# Substitutions in a minibinder against an Rrf2 family regulator

The target is an Rrf2 family transcriptional regulator from Erysipelotrichaceae, possibly a single domain of it.

Target sequence: MKLTTKSRYAVRVLIGCAIFEDQGLITVKSASRHLQLSAKYIETIFIELKKANYITSVRGHKGGYKLSIRPEDITIYSVIMAMEPVDGLAPRRDNPDALSRFVYREVWYRAGAELKMFLNDVTIADLIKEKGGIEAIRKTQWYKDYYEIDPKERRNLGL

Starting binder, 65 residues: MSSSSSGEMTKRAAFVLLEIMDQDAENVEEAERIARKIAKENGYEDDEEALNKAIRLWKLVKALQ

This is the structural model for those sequences.
């Protein structure tokens, strides 16, 4: 299983959609600003999340994206699978010899299954609730170190 | 919410795991430092079960790369 940067950004996009649903729709512009990523990269994430039916687009000049599924029904594992075309919890390539293939199946597959079960028990709603909502999430070192907007730009955005 | 169930520990461990990954820890010592920092910032630095779970899961993720 790969817990890539793209998969983690997709989780953060979904958290944003859930938190800001009452205040309007999430746009490519607002997500790009929040995550400090190019609009093109954010649009790629939105396209994939829409294909997986996690978000839907709303047309119009006040348009954007909103959740199609409740945050309680979106597991971290399901987001990883939607962002990564690989269904396996382990490397794609077969090892060339039979002993290595046996060890791979009996050891690494079992380890991957444990990680899958763990990540399939934790939802987007769980991450939001555990962290006390958006203000608490924004104050964590996790958010600041990874998603931190330039201090100058952050002051300009009122963050 | 001090109602610490195994579900609460699991959710804390998931958050810490994601943070260790986001900070791109390269070894166990770095992962442990990040985990302690996050737990302190969030007021659960004494939840050793959640921290140990997060580190073990991080080791699994790295091994499956």
């Amino acid at each position: 299983m790969k817990l890539t940067t793209k998969s983690r950004y997709a989780v953060r996009v979904l958290i944003g959609c859930a938190i800001f649903e009452d205040q309007g729709l999430i746009t490519v512009k607002s997500a790009s600003r929040h995550l400090q990523l190019s609009a093109k990269y954010i649009e790629t994430i939105f396209i994939e999340l829409k294909k997986a039916n996690y978000i839907t687009s709303v047309r119009g000049h006040k348009g954007g994206y909103k959740l199609s599924i409740r945050p309680e029904d979106i597991t971290i594992y399901s987001v990883i699978m939607a962002m990564e075309p690989v269904d396996g919890l382990a490397p794609r390539r077969d090892n060339p010899d039979a002993l290595s293939r046996f060890v791979y199946r009996e050891v690494w597959y079992r380890a991957g299954a444990e990680l899958k079960m763990f990540l399939n028990d934790v939802t987007i709603a769980d991450l939001i609730k555990e962290k006390g909502g958006i203000e608490a999430i924004r104050k964590t070192q996790w958010y600041k170190d990874y998603y931190e907007i330039d201090p100058k730009e952050r002051r300009n955005l009122g963050l | 919410m001090s109602s610490s169930s195994s579900g609460e520990m699991t959710k804390r461990a998931a958050f810490v795991l994601l943070e260790i990954m986001d900070q791109d820890a390269e070894n166990v010592e770095e992962a442990e430092r990040i985990a302690r920092k996050i737990a302190k910032e969030n007021g659960y630095e004494d939840d050793e079960e959640a921290l140990n779970k997060a580190i073990r899961l991080w080791k699994l993720v790295k091994a499956l790369q």

The site is mostly helical. It combines nonpolar target residues (Trp108, Leu115, Phe118, Val122, Leu127) with charged ones (Arg8, Arg12, Glu114, Asp126, Glu130, Lys131), and the binder meets it with helices 1 and 3. All structures and binding effects described here are computed, not measured. Substitutions always refer to the binder, and each candidate is built on and compared with the running best.

## 1. p.Phe15Trp

In the starting design, Phe15 on helix 1 lies against target Lys131. Tryptophan here is expected to enhance affinity, and this candidate becomes the running best. The indole touches target Ile15, Leu127, Glu130 and Lys131 and hydrogen-bonds to the Leu127 backbone. The wider contact and a bond that phenylalanine cannot form may explain the gain.

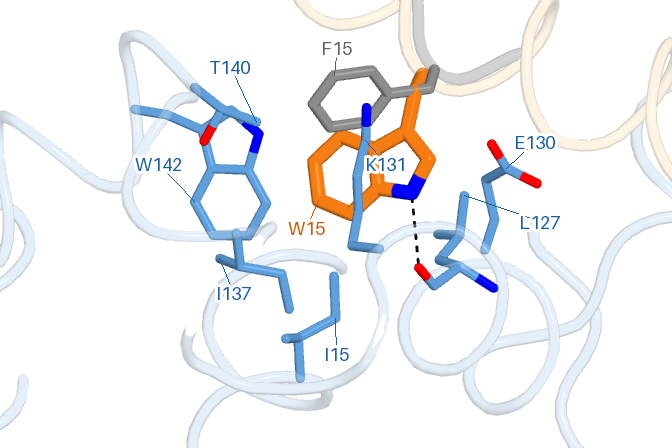
p.Phe15Trp near target Ile15, Leu127, Glu130 and Lys131, with the old side chain gray, the new one orange and target residues blue. Throughout, dashed lines are the polar contacts of just the one model drawn; a bond that most other predictions lack is treated as absent in the text.

## 2. p.Glu49Ala

Glu49, on helix 3, has no lasting contact with the target. Trimming it to alanine is expected to leave affinity essentially unchanged, and glutamate stays. Alanine makes no contact either, so the lost charge probably matters little to the interface.

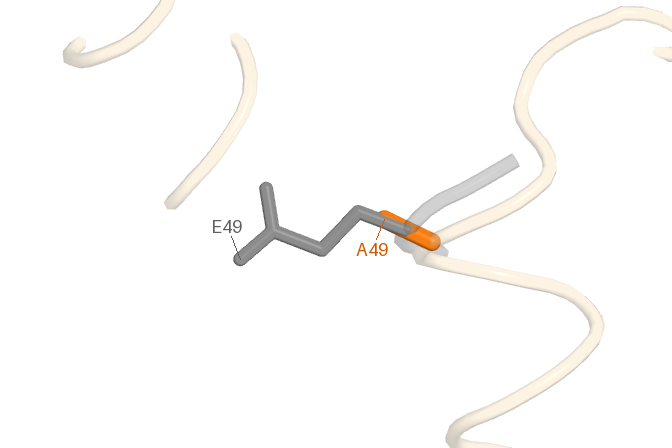
p.Glu49Ala, with no target residue close enough to draw.

## 3. p.Glu19Lys and p.Gln23Glu

Neither Glu19 nor Gln23, both on helix 1, steadily engages the target. Together these substitutions are expected to reduce affinity, and both are dropped. Glu23 remains free, while Lys19 brings a positive charge near target Arg12. Repulsion is a plausible cause, although neither substitution is tested alone.

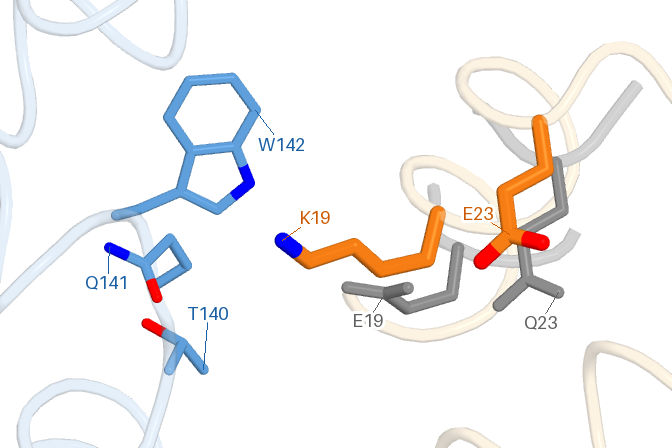
p.Glu19Lys and p.Gln23Glu beside target Thr140, Gln141 and Trp142.

## 4. p.Gln65Met

Gln65 ends the binder chain and forms no persistent target contact. Methionine is expected to reduce affinity and is not kept. It finds no partner either. Binder Trp15 loses contact with target Lys131, but how the distant terminus would cause this is unclear.

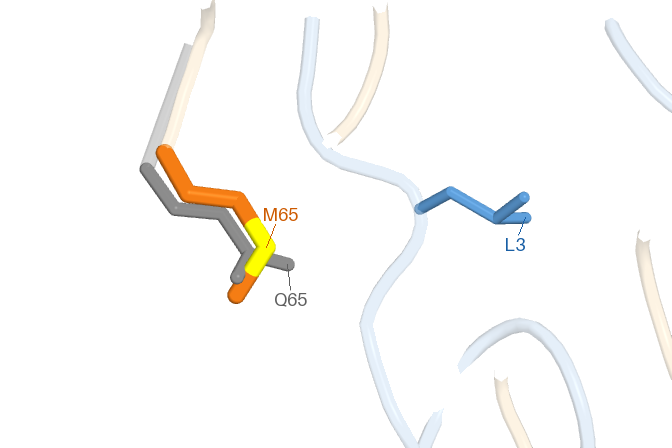
p.Gln65Met near target Leu3.

## 5. p.Trp15Ile

Binder Trp15 spans target Ile15, Leu127, Glu130 and Lys131 and bonds to the Leu127 backbone. The switch to isoleucine is expected to reduce affinity, so tryptophan remains. Only the Glu130 and Lys131 contacts survive. Losing touch with nonpolar Leu127 may contribute to the decline.

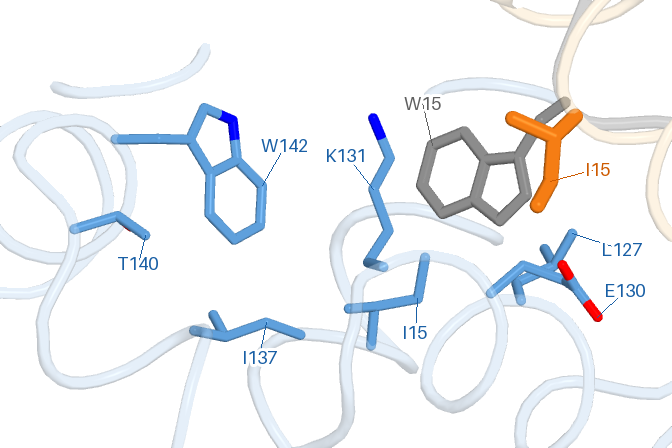
p.Trp15Ile among target Ile15, Leu127, Glu130 and Lys131.

## 6. p.Arg12Asn

Binder Arg12, on helix 1, rests against target Glu130 and forms a salt bridge with it. With asparagine, affinity is expected to fall, and arginine is retained. The short, neutral amide only grazes Glu130, suggesting that this position benefits from reach and positive charge.

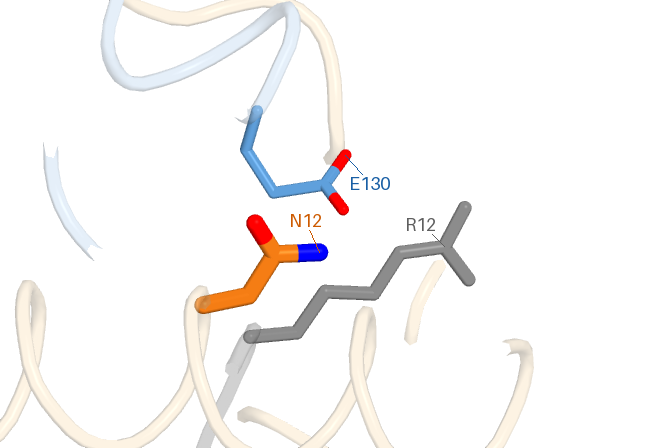
p.Arg12Asn opposite target Glu130.

## 7. p.Leu57Ile

Leu57, on helix 3, contacts target Leu115 and Phe118. Its isomer isoleucine is expected to enhance affinity and joins Trp15 in the running best. It keeps Phe118 but loses Leu115, while binder Lys11 no longer sits near the like charge of target Lys129. That separation also occurs in candidates that do not improve, so the contacts leave the gain unexplained.

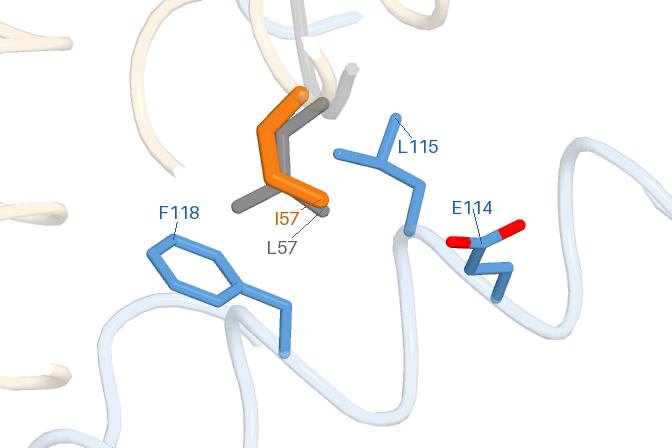
p.Leu57Ile beside target Glu114, Leu115 and Phe118.

## 8. p.Ile57Asn

Binder Ile57 touches only target Phe118. Asparagine in its place is expected to enhance affinity and is carried forward. Asn57 meets both Leu115 and Phe118, and binder Leu17 now reaches Phe118 too. A polar amide is an unusual partner for these nonpolar residues; its compact shape may let the helices settle more closely around Phe118.

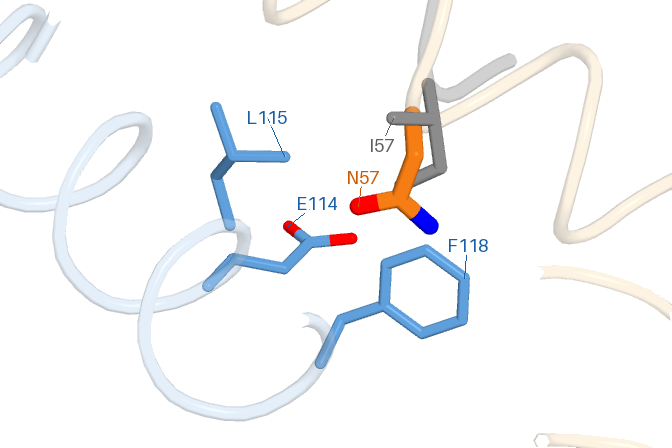
p.Ile57Asn with target Glu114, Leu115 and Phe118.

## 9. p.Trp15Phe and p.Asp22Glu

In the running best, Trp15 touches target Ile15, Leu127 and Lys131, while Asp22 on helix 1 forms a salt bridge with target Arg8. This pair of substitutions is expected to reduce affinity and is discarded. The binder shifts: Phe15 moves to target Ala136, Ile137 and Thr140, and Glu22 pairs with target Arg12 and leans on Trp142. Binder Leu64 also leaves target Trp108. The displacement may be costly, but cannot be assigned to either substitution.

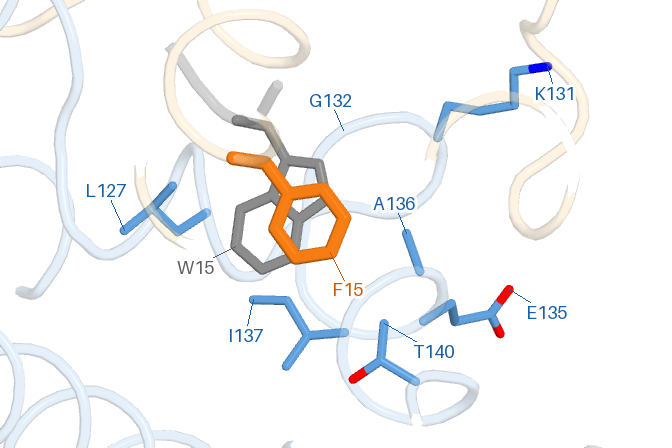
p.Trp15Phe near target Leu127, Lys131, Ala136, Ile137 and Thr140.

## 10. p.Arg56His

Arg56, on helix 3, lies along target Glu114 and makes a salt bridge with it. Histidine is expected to leave affinity about the same, so the running best keeps arginine. His56 still touches Glu114 and hydrogen-bonds to it, apparently an adequate replacement for the charge pair.

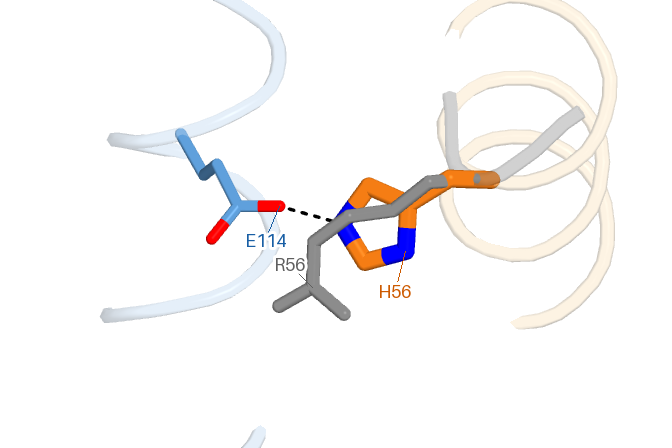
p.Arg56His facing target Glu114.

## 11. p.Met21Leu

Met21, on helix 1, leans against target Arg8. Little change in affinity is expected from leucine, which is not adopted. It preserves the Arg8 contact and adds target Leu3, suggesting that either nonpolar side chain serves here.

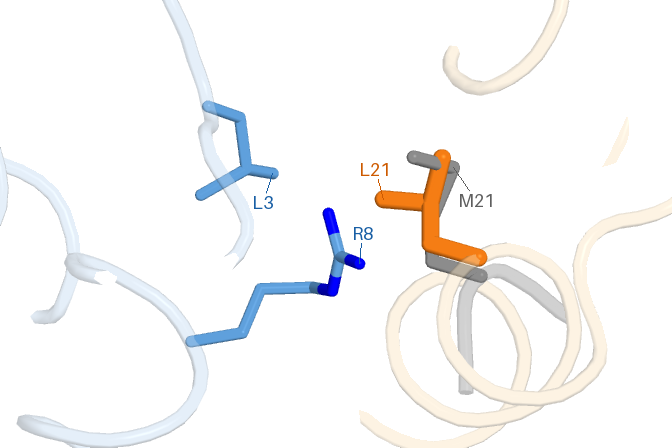
p.Met21Leu beside target Leu3 and Arg8.

## 12. p.Met21Leu and p.Gln23Asn

Binder Met21 touches target Arg8, whereas Gln23 has no regular partner. Changing both is expected to preserve affinity, and the running best stands. Leu21 again meets target Leu3 and Arg8, and Asn23 stays free, so shortening this amide appears to add nothing.

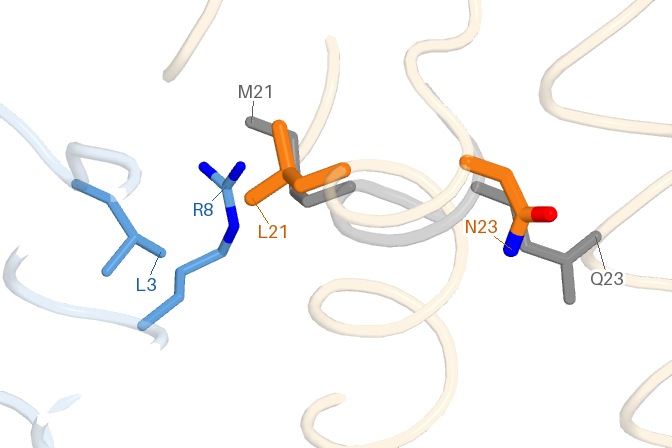
p.Met21Leu and p.Gln23Asn with target Leu3 and Arg8.

## 13. p.Leu64Val

Leu64, near the end of helix 3, contacts target Trp108 and Ala111. Valine is expected to give similar affinity, and leucine stays. Val64 keeps Ala111 and exchanges Trp108 for target Leu89, so one nonpolar contact may compensate for another.

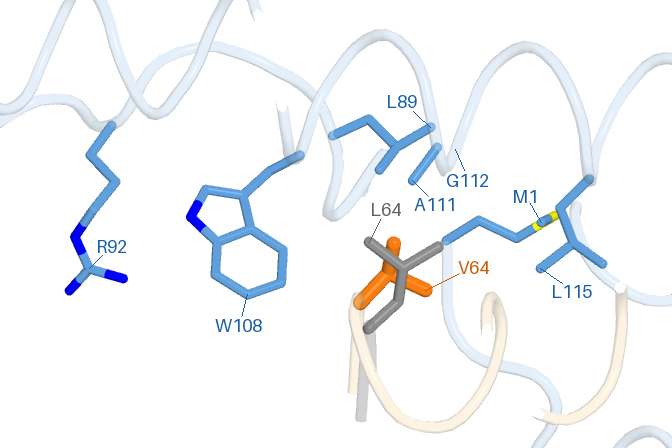
p.Leu64Val near target Leu89, Trp108 and Ala111.

## 14. p.Trp15Val and p.Arg56His

Binder Trp15 contacts target Ile15, Leu127 and Lys131, and Arg56 pairs with target Glu114. The combination is expected to enhance affinity, and both substitutions enter the running best. Val15 touches Leu127, Glu130 and Lys131, while His56 hydrogen-bonds to Glu114.

Histidine alone is neutral on the same background (candidate 10), which points to valine, by itself or in concert with histidine. Like tryptophan, valine reaches Leu127, which phenylalanine and isoleucine miss on their respective backgrounds. Fit may therefore matter more than size, although the contacts do not explain the advantage over tryptophan.

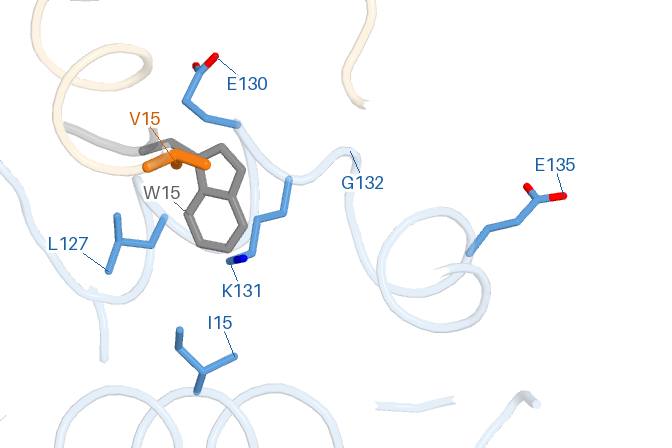
p.Trp15Val near target Ile15, Leu127, Glu130 and Lys131.

## 15. p.Ala14Trp

Ala14, on helix 1, sits against target Phe118 and Val122. Tryptophan is expected to reduce affinity sharply, and alanine is retained. The indole adds target Val11, Ile76 and Leu127 to those contacts, but the binder is displaced. Binder Arg12 loses its salt bridge to Glu130, and Val15 loses Leu127. The ring probably needs more room than the original arrangement allows, gaining contacts at its neighbors' expense.

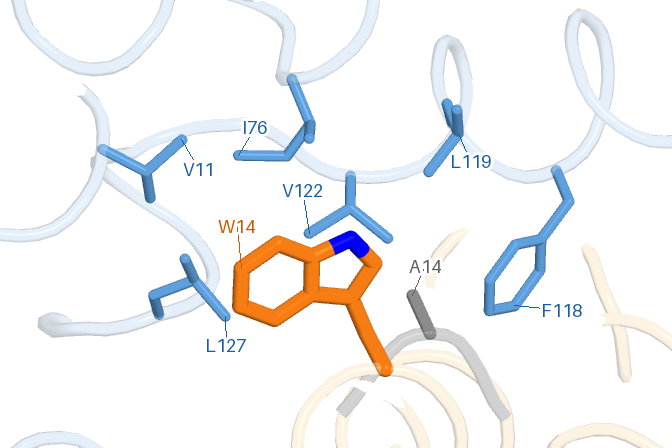
p.Ala14Trp among target Val11, Ile76, Phe118, Val122 and Leu127.

## 16. p.Ile34Ala

Ile34 belongs to helix 2 and does not engage the target. Affinity is expected to hold steady with alanine, which is not taken forward. Ala34 is also outside the interface, the likely reason for the lack of effect.

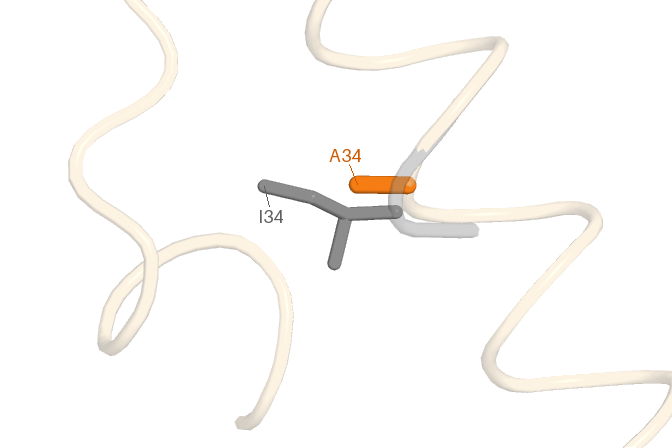
p.Ile34Ala, with no target residue within drawing range.

## 17. p.Met21Leu

Met21 still rests against target Arg8 in the binder carrying Val15 and His56. Leucine is expected to leave affinity largely unaltered, and methionine stays. The added contact with target Leu3 recurs, again without apparent benefit.

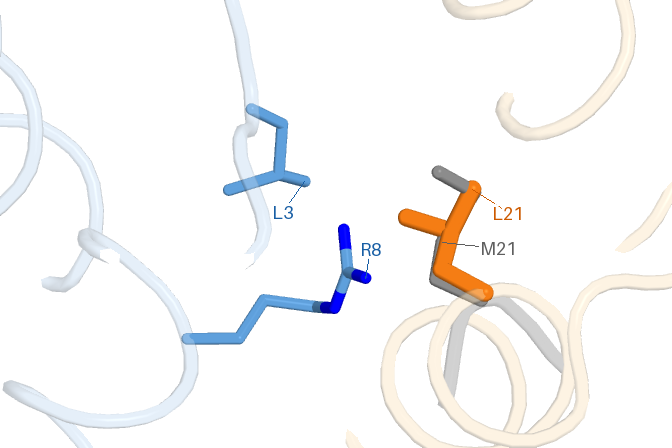
p.Met21Leu next to target Leu3 and Arg8.

## 18. p.Asn52Lys

Asn52, on helix 3, lacks a consistent target partner. No appreciable change in affinity is expected with lysine, so asparagine remains. The new positive charge forms no stable pair with the target, which probably accounts for the result.

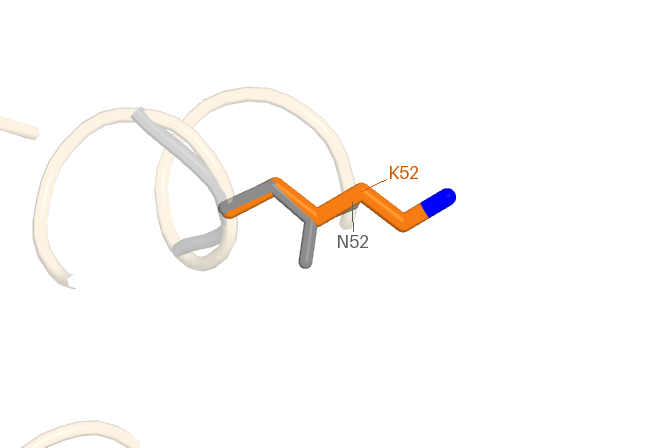
p.Asn52Lys, with no target residue near enough to show.

## 19. p.Met1Gln

Binder Met1 begins the N-terminal loop and makes no sustained target contact. Glutamine is expected to maintain affinity and is not adopted. It is equally unengaged, so polarity at this tip seems unimportant.

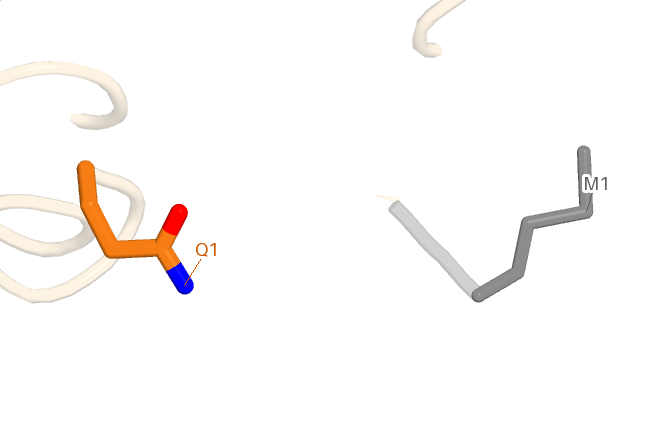
p.Met1Gln, with the old binder laid onto the new pose and no target residue close enough to draw.

## Final design

The best design overall is candidate 14, which differs from the start by p.Phe15Val, p.Arg56His and p.Leu57Asn. It is expected to bind far more strongly than the starting design, and its interface is predicted with confidence.

Final sequence: MSSSSSGEMTKRAAVVLLEIMDQDAENVEEAERIARKIAKENGYEDDEEALNKAIHNWKLVKALQ

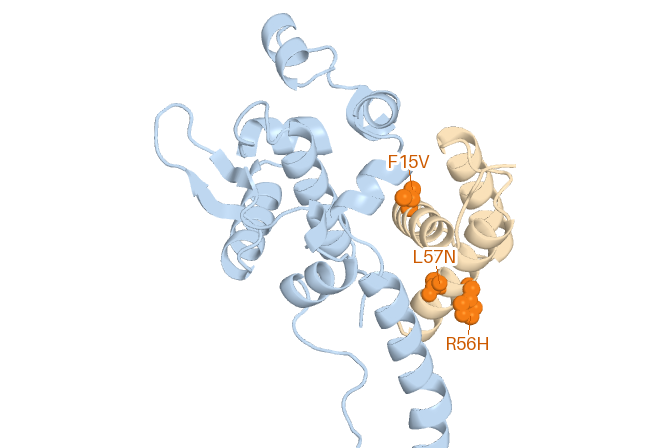
The final complex, with the target pale blue, the binder pale orange and side chains that differ from the start as orange spheres.

## What the target wants from a binder

The predictions favor a close fit around target Phe118, which binder Thr10, Ala13, Ala14, Leu17, Lys53 and Asn57 surround. Alanine is strongly preferred to tryptophan at position 14, and asparagine does better at 57 than leucine or isoleucine. Position 15 favors a side chain that reaches target Leu127: tryptophan, or better still valine alongside His56. Binder Leu18, Leu60, Val61 and Leu64 extend the nonpolar surface, and modest nonpolar exchanges are tolerated at 21 and 64.

Around this core, the models pair binder Arg12 with target Glu130, Lys11 with Asp126, and Asp22 with target Arg8 and Arg12. Target Glu114 accepts either arginine or histidine at binder position 56.

The predictions argue against bulk at position 14, a short neutral residue at 12 and, less certainly, a positive charge at 19. Substitutions away from the interface bring no predicted gain, and extra contacts are a poor guide when they displace the binder from its existing partners.